# Reading an antibody interface with BjaR1

The target is the LuxR-type helix-turn-helix domain of BjaR1, a transcriptional activator from Bradyrhizobium diazoefficiens.

Target sequence: TPYPSTRLTPREREVISWASQGKSAWEIGEILHITQRTAEEHLATAARKLGAVNRTHAVALAIRHK

Starting antibody Fv: VH: QVQLVQSGAEVKKPGASVKVSCKASGYISAYDSINWVRQATGQGLEWMGWMLFFFDAKGYAQKFQGRVTMTRNTSISTAYMELSSLRSEDTAVYYCARAGLINGNPYALAFDVWGQGTTVTVSS VL: QSVLTQPPSVSAAPGQKVTISCSGSSSNIGEFRVYWYQQLPGTAPKLLIYSNSNRPSGIPDRFSGSKSGTSATLGITGLQTGDEADYYCGTRDSSPSVTTVFGGGTKLTVL

In silico complex, binder last:
């Protein structure tokens, strides 16, 4: 299928949800009490699971799923 | 302006639980968190954990993991902290504090509004 | 026990200047912004300095903050008897997971 199965963890869902609201990885880290790097890692993993080619595409796919 | 008003003093026996409430008046943004900080008599400030007010995200300091539960009821603008299996060393003043807005807020990470404190005494 | 180290007390005469230090590490002050809180006797803490050096509205400019490396400093000039309080530095610490940490507090006496 063009959209592989998405099994986002709770943290990945939280991070992608904030990203879909326009928050940067730094802001997400402050909100969720994780480092910027950890937020970036969760975003990258979520993007891969959603079949996205980059962060912008992952956010768009997350908006559709939410 | 935002104010945080806490529930009244509590006296508890060891092994019991206590639940402290923290009612917010005024505007709470979607990004604000409520933090809980305690202070034993003559001692410093000890952070216990955080919780976003409008979202189901929270975290506890490792020392309190397993004994603390933080919840909220957004319809009445109230946050709660429950500490179980109380010991005498849990005797302290418990404060709730708002961490300021993210997204351009100059107070990000700061506790810019504090409740008046709730004294919890644990004695046998 | 505090992750951040502050002197237990400082004192000076009215009108004089003091500084209060806050020593940490690369996982806290070295990585995150520092905040200062004033706690007057019998009251809740009050935000005094945010993001290393900025003052909230209503805090006079005789209070200042700075950060260098893994240390932070609160400066108070023109000391008044009403400045007698406990002062705490606070920041985040990423080791092992991101938490909030405070210094042990510094009691300021104005003599």
């Amino acid at each position: 299928t063009p959209y592989p199965s998405t099994r986002l963890t709770p943290r990945e869902r939280e991070v992608i949800s904030w990203a879909s609201q326009g928050k940067s990885a730094w802001e997400i880290g402050e909100i969720l009490h994780i480092t910027q790097r950890t937020a970036e890692e969760h975003l990258a993993t979520a993007a891969r699971k959603l079949g996205a080619v980059n962060r912008t595409h992952a956010v768009a796919l997350a908006i559709r799923h939410k | 302006q935002v104010q945080l008003v806490q529930s009244g003093a509590e006296v508890k026996k060891p092994g019991a639980s206590v639940k402290v409430s923290c009612k917010a008046s005024g505007y709470i943004s979607a990004y604000d968190s409520i933090n809980w900080v305690r202070q034993a008599t003559g001692q410093g400030l000890e952070w216990m954990g955080w919780m976003l007010f409008f979202f189901d995200a929270k975290g506890y300091a490792q020392k309190f993991q397993g004994r603390v539960t933080m919840t909220r009821n957004t319809s009445i603008s109230t946050a709660y902290m429950e500490l179980s299996s109380l010991r005498s060393e849990d005797t302290a003043v418990y404060y709730c504090a708002r961490a300021g807005l993210i997204n351009g807020n100059p107070y990000a990470l700061a506790f810019d509004v504090w409740g008046q404190g709730t004294t919890v005494t644990v004695s046998s | 026990q505090s992750v951040l180290t502050q002197p237990p007390s400082v004192s000076a005469a009215p009108g004089q200047k003091v500084t209060i230090s806050c020593s940490g590490s690369s996982s806290n002050i070295g990585e995150f912004r520092v905040y200062w809180y004033q706690q007057l006797p019998g009251t809740a803490p009050k935000l005094l300095i945010y993001s290393n050096s900025n003052r909230p509205s209503g805090i006079p400019d005789r209070f200042s903050g700075s950060k260098s490396g893994t240390s932070a400093t609160l400066g108070i000039t023109g000391l008044q008897t009403g400045d007698e309080a406990d002062y705490y530095c606070g920041t985040r610490d990423s080791s092992p997971s991101v938490t909030t940490v405070f210094g042990g507090g510094t009691k300021l006496t104005v003599l």

Binder residues carry H: for the heavy chain or L: for the light chain, and target residues have no prefix. Numbering is sequential along each chain. Every structure and outcome here is computed rather than measured.

The site combines helical residues (Arg11, Glu14, Trp18, Trp26, Glu27 and Gly29 through Leu32) with loop residues (Lys23 and His33 through Thr35). At the start, H:Tyr31, H:Trp50, H:Leu52 and H:Phe55 cover the hydrophobic surface of Trp18, Ile31 and Leu32. CDR-H3 meets the acidic Glu27 and Glu30, while CDR-L3 reaches Glu30, His33 and Ile34. Each candidate is made from, and compared with, the best design so far, called the template.

## L:R92H

Does L:R92H compromise binding relative to the template?

Prediction: Yes, it compromises it. In CDR-L3, L:Arg92 forms a salt bridge with Glu30 and hydrogen-bonds to the Glu30 backbone and to His33. The candidate cannot be placed reliably, but histidine, shorter and mostly neutral, probably lacks the reach and charge for this role. Arginine stays.

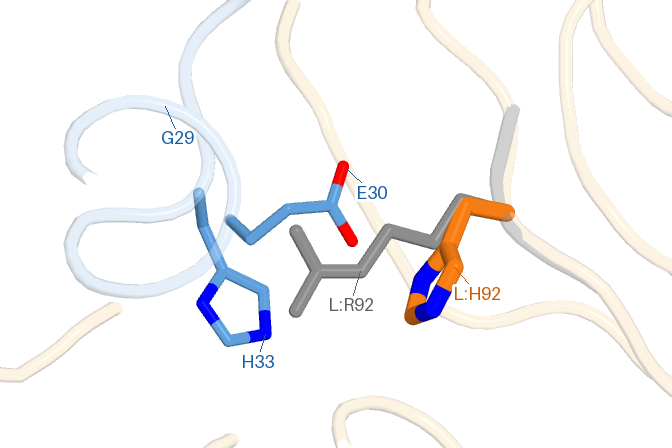
L:R92H overlaid on the template's pose, with the old side chain gray, the new one orange, and target Gly29, Glu30 and His33 blue. Each close-up shows one of several predicted models, with close polar atoms joined by dashes; only those that persist from model to model count as bonds in the text.

## L:R92L

Does L:R92L make the binder–target association less stable?

Prediction: Yes, association becomes less stable. No dependable arrangement emerges for this candidate either. Leucine could imitate the hydrocarbon stem of arginine against Glu30 and His33, but it has no charged, hydrogen-bonding tip, which suggests that packing alone is insufficient. The template is unchanged.

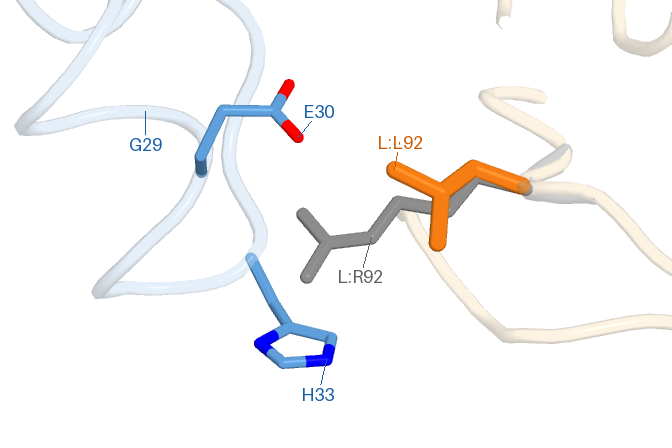
L:R92L overlaid on the template's pose beside Gly29, Glu30 and His33.

## H:Y31E/H:F54A/L:V98P

Any binding penalty from H:Y31E/H:F54A/L:V98P?

Prediction: Yes, a penalty. In the template, H:Tyr31 lies against Trp18, Lys23 and Ile31, L:Val98 meets His33 and Ile34, and H:Phe54 has no consistent partner. The candidate's placement is uncertain. Glutamate may put a charge against hydrophobic surface, and proline may distort CDR-L3, but no mutation can be blamed individually. None is kept.

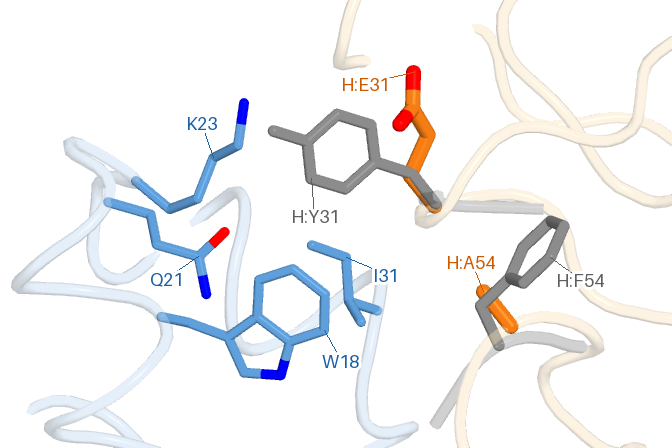
H:Y31E/H:F54A overlaid on the template's pose near Trp18, Gln21, Lys23 and Ile31.

## H:W50F/H:N103K/L:V98H

Is H:W50F/H:N103K/L:V98H a gain, a loss or neutral for binding?

Prediction: A loss. Beforehand, H:Trp50 rests on Leu32 and His33, H:Asn103 grazes Lys23 and Glu27, and L:Val98 sits against His33 and Ile34. Afterward, the geometry is too uncertain to read. Phenylalanine may cover too little surface, or histidine may fit poorly in valine's place, but these effects cannot be separated from that of the lysine. All three are dropped.

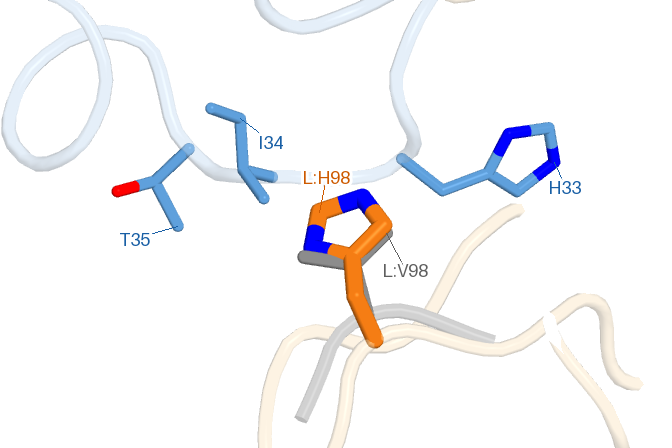
L:V98H overlaid on the template's pose near His33, Ile34 and Thr35.

## H:L109I

Does H:L109I compromise binding?

Prediction: No, it roughly matches the template. Leucine and isoleucine both lean against Glu30 from CDR-H3, so this contact seems indifferent to where the side chain branches. The template keeps leucine.

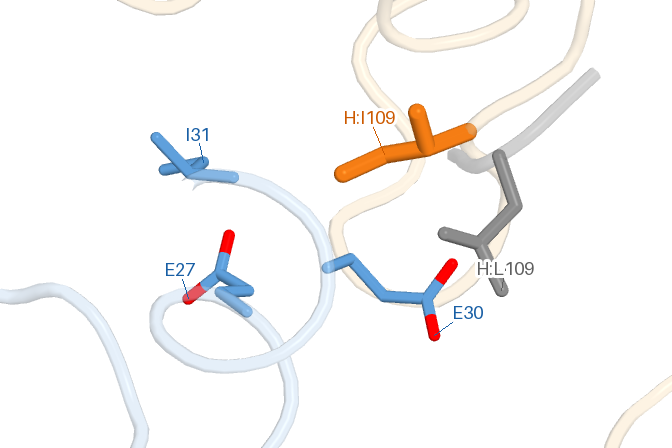
H:L109I near Glu27, Glu30 and Ile31, with the template overlaid on the candidate's pose.

## H:Y31T

Does H:Y31T make the association less stable?

Prediction: No, association becomes more stable. Threonine at this CDR-H1 position keeps tyrosine's contacts with Trp18 and Ile31 but gives up Lys23, hydrogen bond included. A compact side chain may settle more comfortably here, and a hydrogen bond to a flexible lysine often contributes little. This candidate becomes the template.

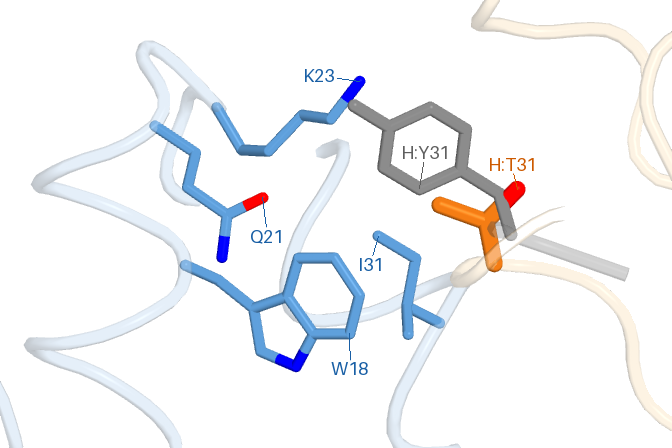
H:Y31T beside Trp18, Gln21, Lys23 and Ile31.

## H:T31V/H:A57T/H:Y107F

Any binding penalty from H:T31V/H:A57T/H:Y107F?

Prediction: None; it's a bonus. H:Val31 preserves threonine's shape and its contacts with Trp18 and Ile31 while being wholly nonpolar. In CDR-H2, H:Ala57 only brushes Glu14 and Leu32, whereas H:Thr57 hydrogen-bonds to Glu14. In CDR-H3, H:Phe107 retains tyrosine's contact with Trp26 and adds Glu27 and Glu30. Elsewhere, L:Arg92 loses its hydrogen bond to His33.

Any of the mutations could contribute, so the credit belongs to the set, and all three enter the template.

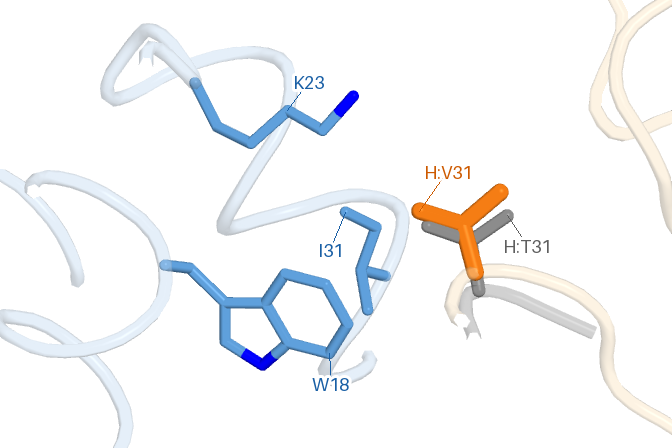
H:T31V beside Trp18, Lys23 and Ile31.

## H:L52K

How should we label H:L52K for binding: gain, loss or neutral?

Prediction: A large loss. H:Leu52 in CDR-H2 makes a hydrophobic contact with Ile31, and the lysine candidate finds no convincing position on the target. A likely reason is the cost of pulling a charge out of water and onto a nonpolar surface. Leucine stays.

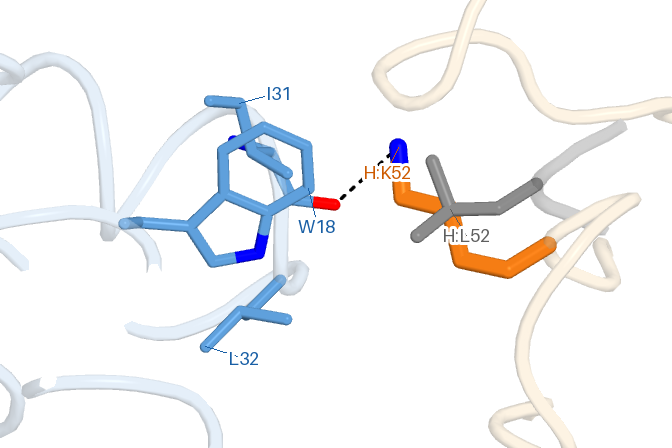
H:L52K near Trp18, Ile31 and Leu32.

## L:R92T

Does L:R92T compromise binding relative to the template?

Prediction: Yes, severely. The template's arginine holds Glu30 through both side chain and backbone and lies against His33. With threonine, the complex has no reliable geometry. Histidine, leucine and threonine differ chemically, yet all fare worse, pointing to what they all lack: a long reach ending in a positive charge. Arginine is retained.

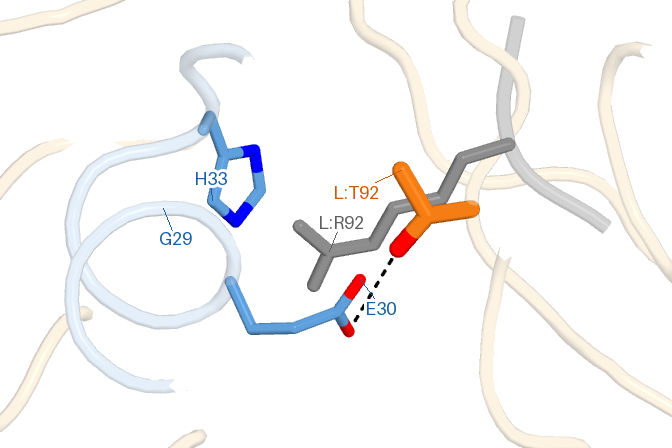
L:R92T near Gly29, Glu30 and His33.

## H:N105K

Does H:N105K make the association less stable?

Prediction: No, it becomes more stable. H:Asn105 has no lasting target contact, and lysine only skims Glu27, but neighbouring CDR-H3 contacts shift. H:Pro106 gains Ile31, and H:Ala108 settles against Glu30, hydrogen-bonding to it through its own backbone. Meanwhile, H:Phe107 leaves Glu27, and H:Leu109 leaves Glu30 and Ile31.

The benefit may come from this reseating of the loop, from attraction between lysine and the acidic helix, or from both. The mutation joins the template.

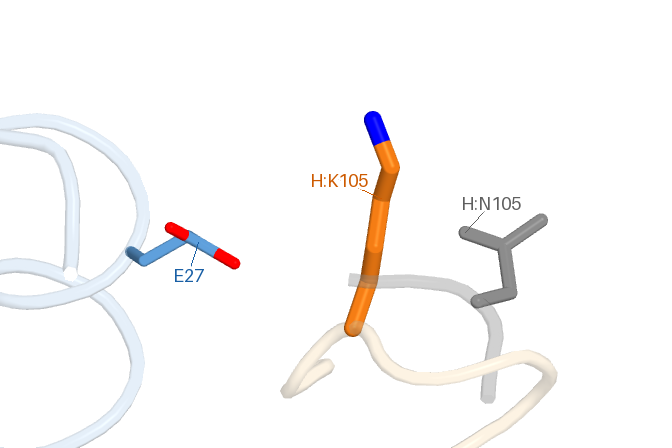
H:N105K with Glu27.

## H:F55A

Any binding penalty from H:F55A?

Prediction: None to speak of, and no bonus either. H:Phe55 in CDR-H2 touches Trp18, while alanine makes no persistent contact. The ring appears dispensable, perhaps because H:Val31 also covers Trp18. A visible contact need not be an important one. The template keeps phenylalanine.

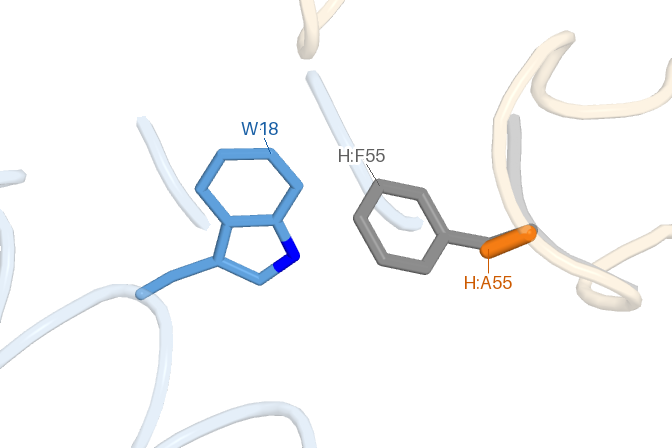
H:F55A with Trp18.

## H:G104Q

Is H:G104Q a gain, a loss or neutral for binding?

Prediction: Neutral. Glycine's faint contact with Glu27 disappears, and glutamine finds no steady partner. H:Pro106 loses Glu27 and Ile31, and H:Ala108 loses its backbone hydrogen bond to Glu30. In exchange, H:Phe107 picks up Glu27 and Ile31, and H:Leu109 regains Glu30. CDR-H3 seems to have comparable ways of lying on this helix. Glycine stays.

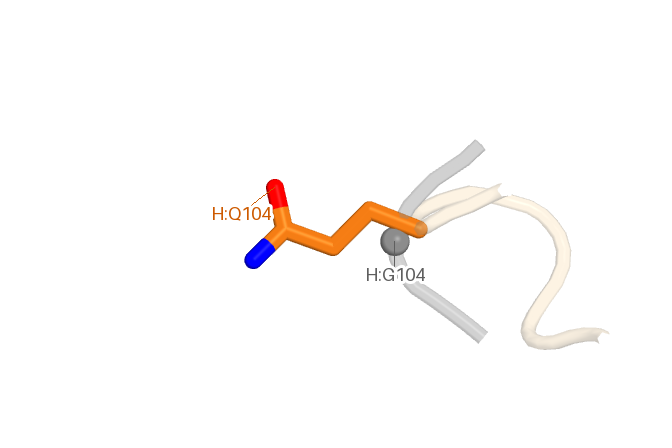
H:G104Q, with no target residue close enough to draw.

## H:T57I

Does H:T57I compromise binding?

Prediction: No, it is about level with the template. Threonine's hydrogen bond to Glu14 gives way to isoleucine's packing against Glu14 and Leu32. The added surface may compensate, or the hydrogen bond may simply be worth little. The template keeps threonine.

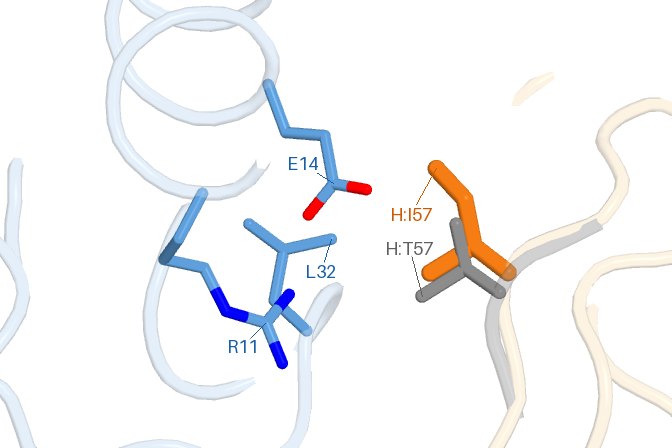
H:T57I near Arg11, Glu14 and Leu32.

## H:W50S

Does H:W50S make the association less stable?

Prediction: Yes, far less stable. The broad ring system of H:Trp50 in CDR-H2 spans Ile31, Leu32 and His33, and with serine the binder cannot be positioned with confidence. So small and polar a replacement probably leaves a gap where the target's helix runs into its loop. Tryptophan stays.

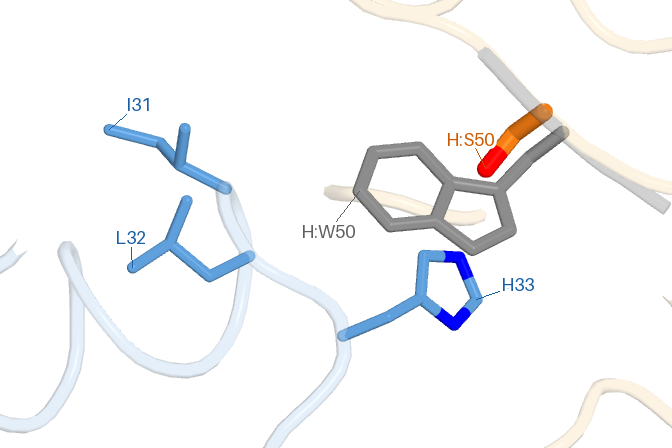
H:W50S near Ile31, Leu32 and His33.

## H:P106M/H:A108S/L:R33S

Any binding penalty from H:P106M/H:A108S/L:R33S?

Prediction: Yes, a penalty. In the template, H:Pro106 meets Glu27 and Ile31, H:Ala108 touches Glu30 and His33 and bonds to Glu30 through its backbone, and L:Arg33 in CDR-L1 lies against Trp26. None of the replacements holds a steady contact. H:Leu109 returns to Glu30, and L:Arg92 shifts its hydrogen bonding from the backbone of Gly29 and Ile34 to that of Glu30.

Removing proline may loosen the loop, and shortening L:Arg33 may uncover part of Trp26, but the individual effects are unknown. The template stands.

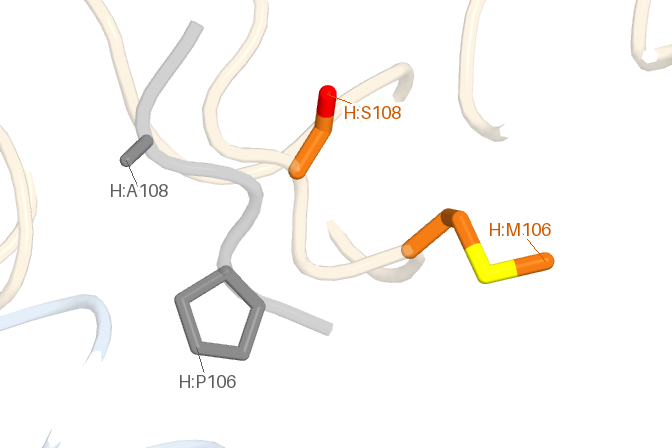
H:P106M/H:A108S, with the template overlaid on the candidate's pose and no target residue close enough to draw.

## The resulting design

The best design overall is the template formed by adding H:N105K: VH: QVQLVQSGAEVKKPGASVKVSCKASGYISAVDSINWVRQATGQGLEWMGWMLFFFDTKGYAQKFQGRVTMTRNTSISTAYMELSSLRSEDTAVYYCARAGLINGKPFALAFDVWGQGTTVTVSS VL: QSVLTQPPSVSAAPGQKVTISCSGSSSNIGEFRVYWYQQLPGTAPKLLIYSNSNRPSGIPDRFSGSKSGTSATLGITGLQTGDEADYYCGTRDSSPSVTTVFGGGTKLTVL

It differs from the start by H:Y31V/H:A57T/H:N105K/H:Y107F. Its predicted binding is far better than that of the starting Fv, although confidence in the modelled interface is moderate.

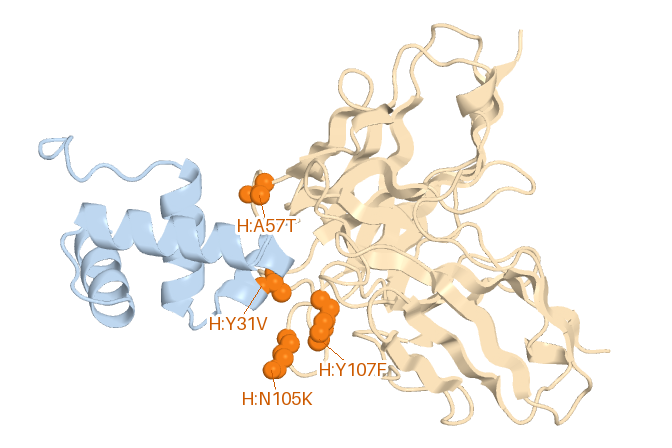
The whole final complex, with the target pale blue, the binder pale orange, and side chains that differ from the start as orange spheres.

## What does this target want from a binder?

The predictions favor an interface built around the stretch from Glu30 to His33. Its clearest supports are L:Arg92, long and positive, pairing with Glu30 and bonding to nearby backbone; H:Trp50, a large aromatic across Ile31, Leu32 and His33; and H:Leu52, a nonpolar partner for Ile31.

Around these, they favor a compact, beta-branched residue at H:31 against Trp18 and Ile31, and lysine at H:105 near Glu27. H:Phe107 and L:Arg33 at Trp26, and H:Pro106 and H:Ala108 along the acidic helix, are supported only by grouped mutations. There is room for threonine or isoleucine at H:57, phenylalanine or alanine at H:55, and, at least in the starting design, leucine or isoleucine at H:109.

The predictions argue against shorter, uncharged residues at L:92, a small polar residue at H:50, and a positive charge at H:52. Added charge appears useful near the target's glutamates and costly against its hydrophobic patch.